# A nanobody against PRTRC system protein C

The target is PRTRC system protein C from Comamonadaceae, or possibly one domain of it.

Target sequence: MALIAKTISRTFKFNGMTLADPSPEMDMETVKRFYANQYPELLNSVVEGPVTKGTVSTYTFIRAVGAKG

Starting nanobody: QVQLQQSGGGLVQAGGSLRLSCAASGRTSSVNSVGWFRQAPGKEREFVGGINLRTGSTTYADSVRGRFTISRDDAKATVYLQMNSLKPEDTAVYYCATPPRRLEGGEYVITIIWGQGTQVTVSS

Computed backbone of the complex, before any changes:
């Protein structure tokens, strides 16, 4: 294990959109609630991930209701 | 294309009240929600609460629920944070933020536009 830690940034995806991270210490429910004020369908979503490529971890919000996009 | 200008902070005794303002300018039609955040010295920025400007629905962090209220004046494109029953632990720089949608490279990206920050200091 290398002692040098790489900075991992977070990004979020929802419904074909890419969402910036509001703050690195916010948990996923708090991020969801922040964005749900603009995108209320996020309230019914679950978070999947992360998928990490390089220094970026991507979390995906998936709507829990029947599949209309 | 959107700017957020904050005002209304200051020094207040514990138990007191302050109202912060967050005025949007520029492409204000893209502002559909506003969130409030705060950052105490040496800590990461934390979410305080937010408002859906289409419906008026609000959310709050547990630490401020019942004491802070978010409201708006649509004619002024301004959102307010009313802070009551203030405690020394509410001392922080407060930020408003909005996540307007923009098109980047053929897909939509939601960025976050931040106000400049307003110091709130609560003395005991």
């Amino acid at each position: 294990m290398a002692l040098i830690a790489k900075t991992i940034s977070r990004t979020f995806k929802f419904n074909g959109m890419t969402l910036a991270d509001p703050s690195p210490e916010m948990d996923m429910e708090t991020v969801k609630r922040f964005y749900a004020n603009q995108y209320p369908e996020l309230l019914n979503s679950v978070v999947e991930g992360p998928v990490t490529k390089g220094t970026v971890s991507t979390y995906t919000f998936i709507r829990a209701v029947g599949a209309k996009g | 294309q959107v700017q957020l200008q904050q005002s209304g902070g200051g020094l207040v005794q514990a138990g007191g009240s302050l109202r912060l303002s967050c005025a949007a300018s520029g492409r204000t039609s893209s502002v559909n929600s506003v969130g409030w955040f705060r950052q105490a010295p040496g800590k990461e920025r934390e979410f305080v609460g937010g408002i859906n400007l289409r419906t008026g629905s609000t959310t709050y962090a547990d630490s401020v629920r019942g004491r802070f209220t978010i409201s708006r004046d649509d004619a002024k494109a301004t959102v307010y944070l009313q802070m009551n029953s203030l405690k020394p632990e509410d001392t922080a720089v407060y930020y408003c933020a909005t996540p307007p949608r923009r098109l980047e490279g053929g897909e939509y990206v939601i960025t976050i536009i931040w106000g400049q920050g307003t110091q709130v200091t609560v003395s005991s």

The site spans three kinds of structure. A helical face presents the aromatic F34 and Y35 beside the polar R33, N37 and Q38, with Y39 just beyond. A strand carrying M17, T18 and L19 offers backbone for hydrogen bonding, and a loop runs from A20 to M26.

In the starting design, the binder's CDR3 pairs with that strand, its CDR1 and CDR2 meet target N37 and Q38, and its framework residues F37 and F47 cover target F34. Numbering is sequential along each chain, not by an antibody scheme.

All structures and outcomes here are computed, so every statement about binding is a prediction from a modeled interface and not a measurement. Each variant makes swaps in the binder and is compared with the parent, the best design so far.

## Y to T at position 108, V to I at 109, I to V at 110

Predicted affinity holds about level with these CDR3 swaps, and the starting design remains the parent. The shorter V110 keeps the backbone hydrogen bonds to target T18 and A20 and still meets L19, but no longer reaches M17, Y35 or Y39. Binder T108 picks up M17, while I109, like the valine before it, only grazes T18. The strand pairing survives because it uses main-chain atoms.

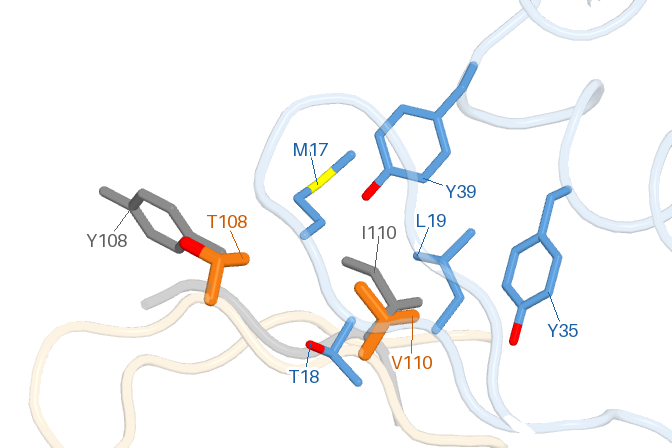
I to V at 110 and Y to T at 108 near target M17, T18, L19, Y35 and Y39, with old side chains gray, new ones orange and target residues blue. Here and below, any dashes link polar atoms that lie close in one sampled model; the description keeps to bonds found in a majority of the models.

## V to I at position 109, I to V at 110

Predicted affinity rises, and this variant becomes the parent. Binder I109 now rests against target T18 and Y108 against M17, although N32 slips away from target Q38. V110 again trades reach for a compact fit on L19. Only position 108 differs from the previous variant, which suggests that tyrosine serves better there than threonine, perhaps as a broader cover for methionine.

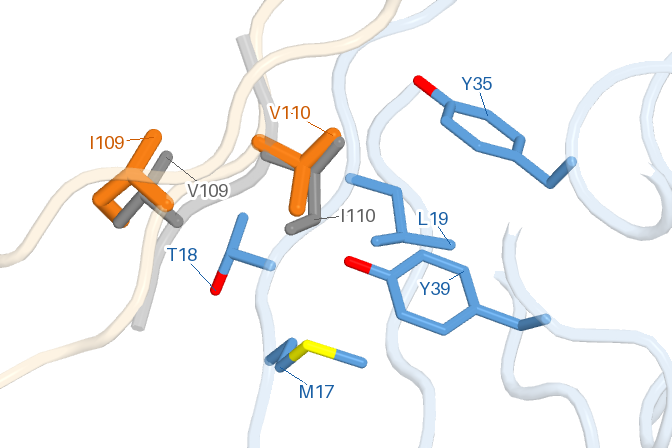
I to V at 110 and V to I at 109, with target M17, T18, L19, Y35 and Y39.

## N to K at position 32, R to E at 101, I to L at 112

This variant scores above the parent and replaces it. In CDR1, the longer K32 lies against target Q38, which asparagine hardly reached. In CDR3, E101 contacts and hydrogen-bonds to target Y39, which arginine only skimmed; a carboxylate is a good acceptor for a tyrosine hydroxyl. L112 keeps isoleucine's contacts with target A20, P22 and F34.

Binder P99 also gains a backbone hydrogen bond to target Q38, while I109 loosens from T18 and E44 sits near the like-charged target E25. The new polar contacts plausibly help, but no swap is isolated.

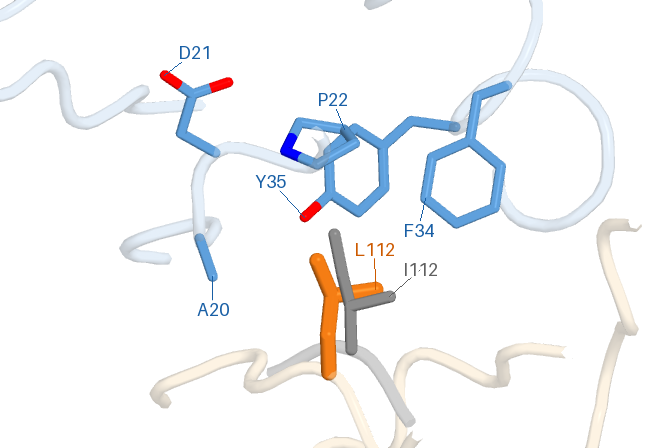
I to L at 112, with target A20, D21, P22, F34 and Y35.

## S to N at position 33

There is no real change in predicted affinity, so the parent stays. Serine in CDR1 already contacts target N37 and hydrogen-bonds to Q38. Asparagine adds bonds to N37 and the F34 backbone, but binder K32 loses Q38 and T59 loses its bond to N37. These gains and losses may simply cancel.

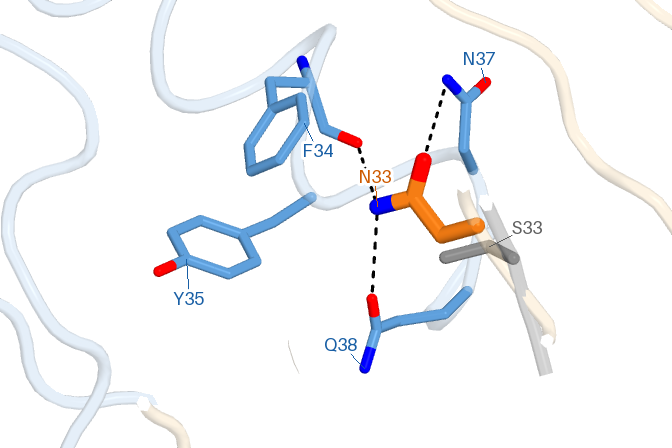
S to N at 33, with target F34, Y35, N37 and Q38.

## K to H at position 32, G to R at 35

Predicted affinity falls sharply, and both CDR1 swaps are dropped. The variant cannot be placed reliably on the target, so its contacts are unknown. In the parent, K32 lies against target Q38 and G35 sits at the edge of target F34. Arginine may be too large for a space that glycine leaves open, though histidine could also contribute.

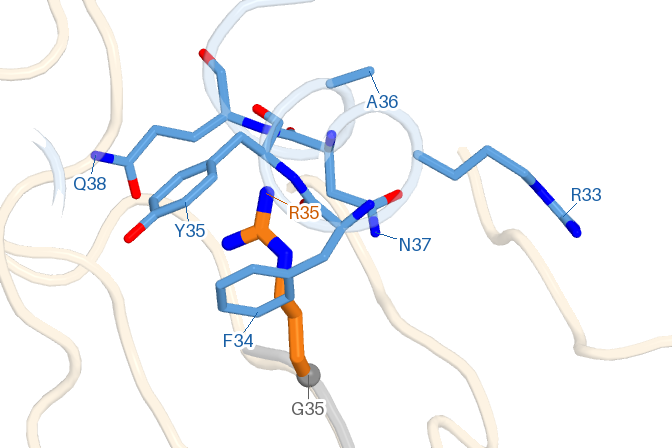
G to R at 35, with the variant laid onto the parent's pose beside target R33 through Q38.

## P to L at position 100

This swap lifts predicted affinity and is carried forward. Neither proline nor leucine makes lasting contact with the target from this CDR3 position. The changes lie elsewhere: framework E44 meets target P24, R45 gains a backbone hydrogen bond to S23, and F47 reaches M26, while binder L112 leaves A20. Removing proline's ring may let CDR3 relax and the framework settle against the target loop.

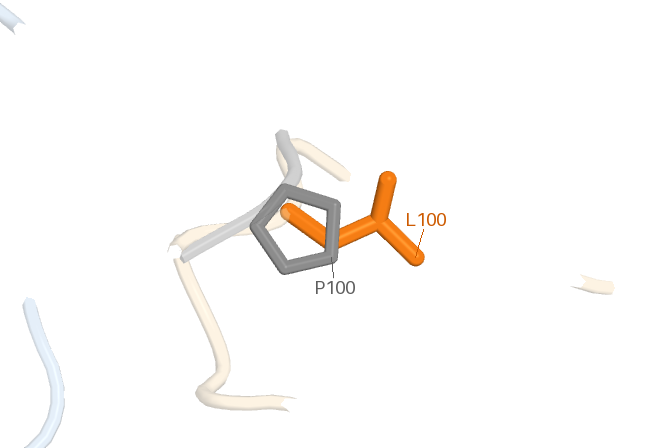
P to L at 100, with no target residue close enough to draw.

## Y to L at position 108, V to L at 110

The variant scores below the parent and is set aside. Binder L108 preserves tyrosine's contacts with target M17 and T18, while L110 leaves M17 and extends to Y35 and Y39. Binder E101 loses its packing against Y39, and Y60 its backbone bond to target R33. The longer residue at 110 may crowd its neighbor, but losing the ring at 108 could also matter.

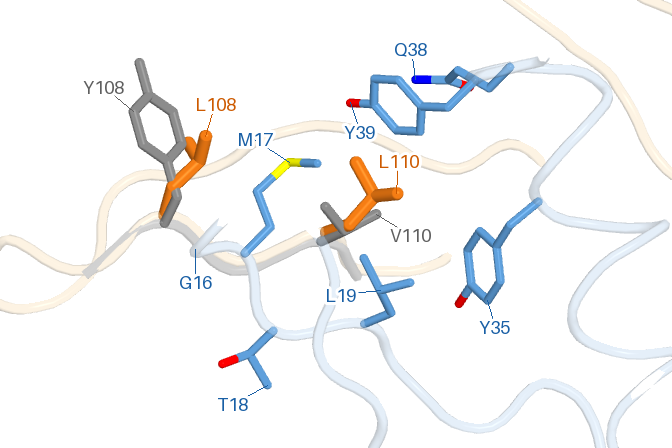
V to L at 110 and Y to L at 108, with target M17, T18, L19, Y35, Q38 and Y39.

## T to S at position 55

Predicted affinity is essentially unchanged, and the parent keeps threonine. Neither residue engages the target from this CDR2 position, so removing a methyl group has little to disturb.

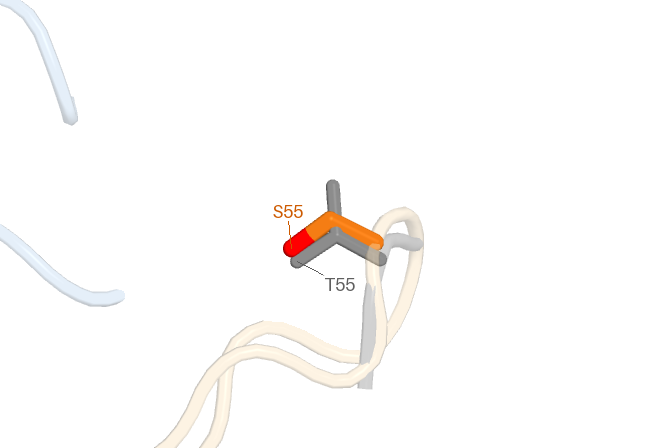
T to S at 55, with no target residue near enough to show.

## T to I at position 28

The variant scores alongside the parent, which is retained. This CDR1 position is off the interface before and after, leaving the added hydrophobic surface with no target partner.

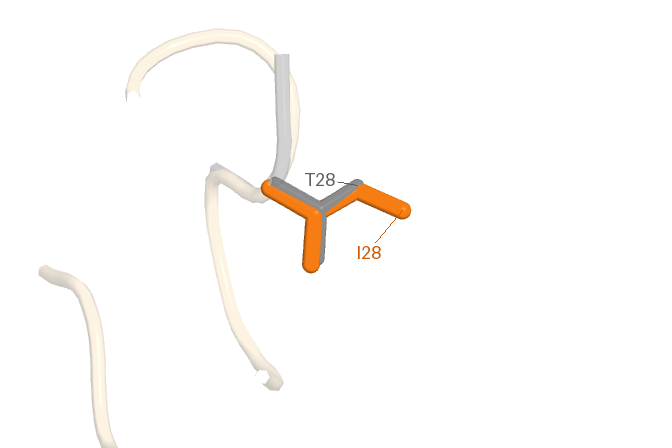
T to I at 28, with no target residue within drawing range.

## R to H at position 102

Predicted affinity hardly moves, and arginine stays. Although position 102 is in CDR3, neither side chain holds a contact with the target, and the positive charge appears dispensable.

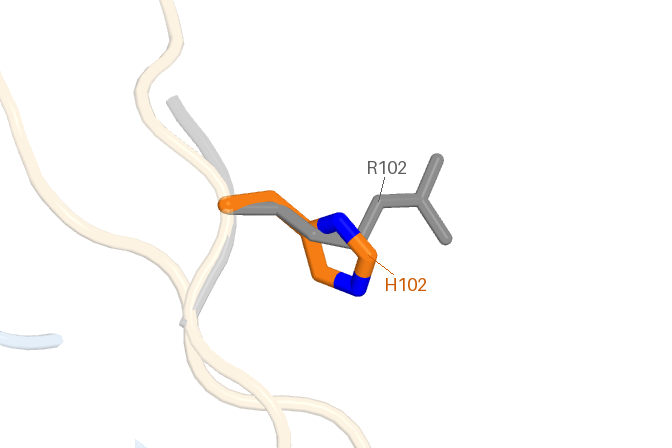
R to H at 102, with no target residue close enough to appear.

## G to S at position 35, N to K at 52

Predicted affinity falls steeply, and the parent stands. Binder S35 presses against target F34, while P99 loses that ring, L112 loses Y35 and Y60 loses its bond to R33. In CDR2, K52 still touches target N37 but lacks asparagine's hydrogen bond to its backbone. Even a small side chain at 35 may push the helix away, though the missing bond at 52 is another candidate.

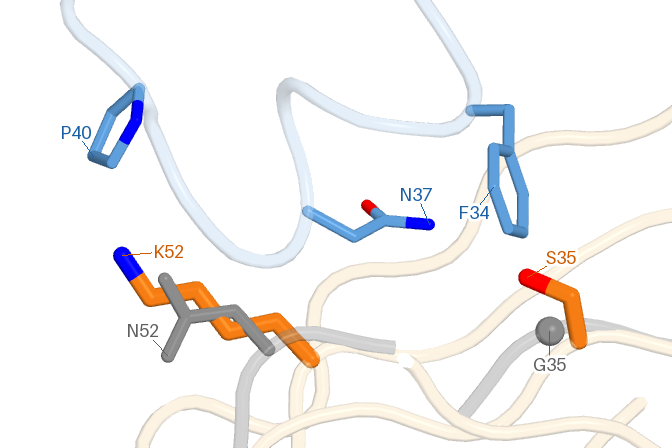
N to K at 52 and G to S at 35, with target F34, N37 and P40.

## P to I at position 99, Y to L at 108

This pair scores far below the parent and is discarded. Binder I99 contacts target F34, Y35 and Q38 as proline did, but loses the backbone bond to Q38, which binder E101 now engages. L108 keeps its strand contacts, and Y60 loses its bond to target R33. Proline's rigidity may shape CDR3 against the helix. However, both variants carrying L108 score lower, so it may share the cost.

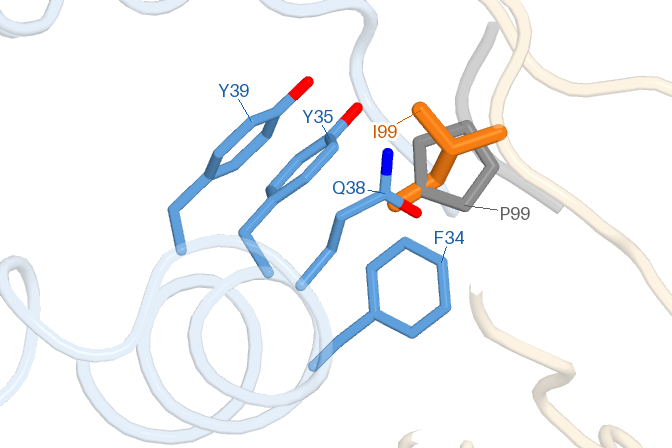
P to I at 99, with target F34, Y35, Q38 and Y39.

## G to Q at position 35, S to R at 57, I to V at 109

A large fall in predicted affinity leaves the parent in place. Binder Q35 reaches the helix and hydrogen-bonds to target N37 and the F34 backbone, yet binder S33 loses N37, E44 loses P24 and R45 loses S23. R57 merely brushes target P40 instead of N37, and V109 stays marginal at T18. Every replacement of G35 accompanies a large loss, suggesting that room matters more there than extra bonds, although none is tested alone.

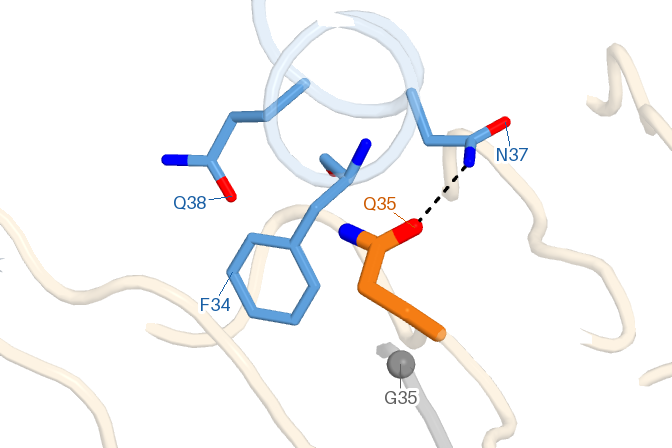
G to Q at 35, with target F34, N37 and Q38.

## N to R at position 52, S to N at 57

These CDR2 swaps leave predicted affinity about where it was and are not kept. Binder R52 retains the hydrogen bond to the target N37 backbone, adds one to the Q38 backbone and contacts P40. N57, like serine, only skims N37. Position 52 thus accepts a long side chain, possibly provided it still bonds to the end of the helix.

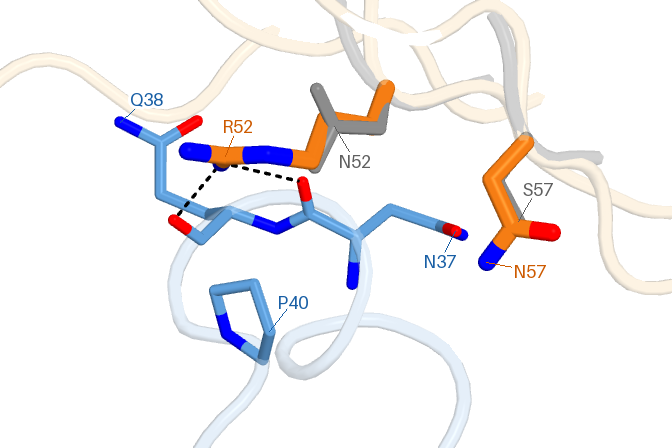
N to R at 52 and S to N at 57, with target N37, Q38 and P40.

## I to E at position 51, V to M at 110

The variant scores well below the parent, a large loss, and is dropped. Binder M110 keeps valine's contacts and stretches to target Q38 and Y39. Meanwhile binder S33 loses its packing on Q38, E101 its packing on Y39, and Y108 its backbone bond to T18, consistent with crowding. E51 in CDR2 is as peripheral to target N37 as isoleucine, but a charge at this typically inward-facing position could strain the fold.

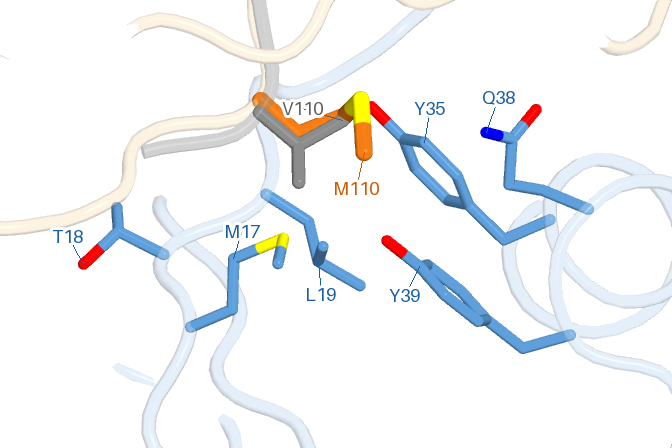
V to M at 110, with target M17, T18, L19, Y35, Q38 and Y39.

## I to Q at position 51, I to L at 109

Predicted affinity stays level, so the parent continues. Binder Q51 remains at the fringe of target N37, and L109 makes fuller contact with T18 without evident benefit. Tolerance of glutamine suggests that the preceding loss comes from the charge at 51 or from M110, rather than from removing isoleucine.

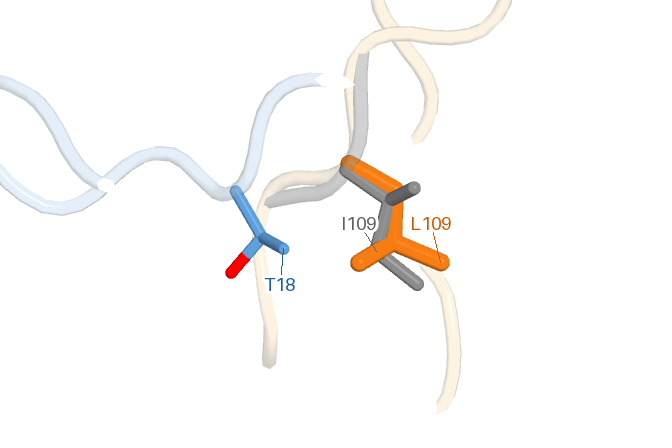
I to L at 109, beside target T18.

## G to Q at position 50, N to A at 52, V to Q at 110

Predicted affinity falls a long way, and no swap is retained. In CDR2, Q50 reaches target F34 and bonds to the R33 backbone, contacts that glycine lacked, while A52 gives up the bond to N37. Binder Q110 leaves target M17 for Y35 and Y39, hydrogen-bonding to the latter. Binder K32 and S33 both lose their hold on target Q38. Added bulk may displace CDR1, but the three effects cannot be separated.

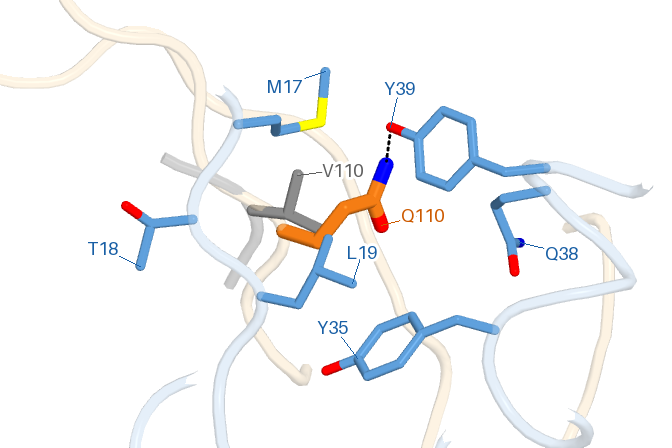
V to Q at 110, with target M17, T18, L19, Y35, Q38 and Y39.

## E to F at position 101

The variant scores on a par with the parent, and glutamate stays. Phenylalanine gives up the contact and hydrogen bond with target Y39 and lies against M17, while binder V110 takes up Y39. Hydrophobic packing apparently compensates for the polar bond.

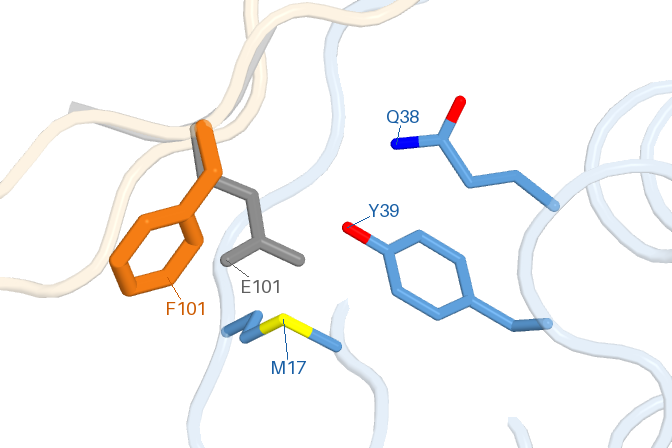
E to F at 101, with target M17, Q38 and Y39.

## P to V at position 99, E to D at 101

Predicted affinity falls heavily, and the parent is kept. Binder V99 reproduces proline's contacts with target F34, Y35 and Q38, including the backbone bond. The shorter D101 scarcely reaches target Y39, and binder E44 loses P24. Since phenylalanine at 101 does without the Y39 bond, that loss alone is an incomplete explanation. The cost may lie in losing proline's rigidity or in leaving aspartate's charge without a partner.

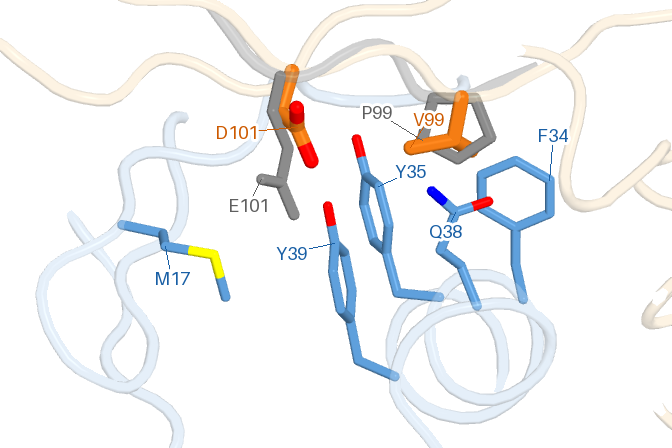
P to V at 99 and E to D at 101, with target M17, F34, Y35, Q38 and Y39.

## The resulting design

The best design is the one produced by P to L at position 100. It carries K32, L100, E101, I109, V110 and L112, scores far above the start, and has a confidently predicted interface.

Final sequence: QVQLQQSGGGLVQAGGSLRLSCAASGRTSSVKSVGWFRQAPGKEREFVGGINLRTGSTTYADSVRGRFTISRDDAKATVYLQMNSLKPEDTAVYYCATPLERLEGGEYIVTLIWGQGTQVTVSS

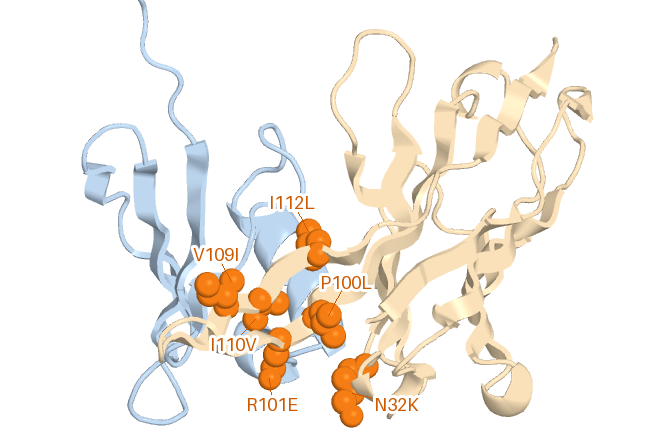
The whole final complex, with the target pale blue, the binder pale orange and side chains that differ from the start as orange spheres.

## What this target wants from a binder

The predictions favor a CDR3 that pairs with target T18 and A20 through the backbone of binder positions 108 and 110. Tyrosine suits 108, over target M17, and compact valine suits 110, over L19, alongside isoleucine or leucine at 109. Binder E107 adds a salt bridge to target K13.

Around target F34, Y35 and P22, they favor a hydrophobic surface built from binder F37, F47, P99 and L112, with leucine preferred to proline at neighboring position 100. Target N37 and Q38 suit polar partners: serine or asparagine at binder 33 and a hydrogen-bond donor such as asparagine or arginine at 52, supported by K32 and T59. Position 101 accepts glutamate reaching target Y39 or phenylalanine reaching M17. The swaps tried at 28, 55 and 102 make little difference.

The predictions argue against replacing binder G35 or P99, lengthening V110, or giving up the hydrogen bond from 52. Bulk at 50 and charge at 51 are also suspect. These warnings all come from combined swaps, but they share a theme: a new contact is often not worth disturbing those around it.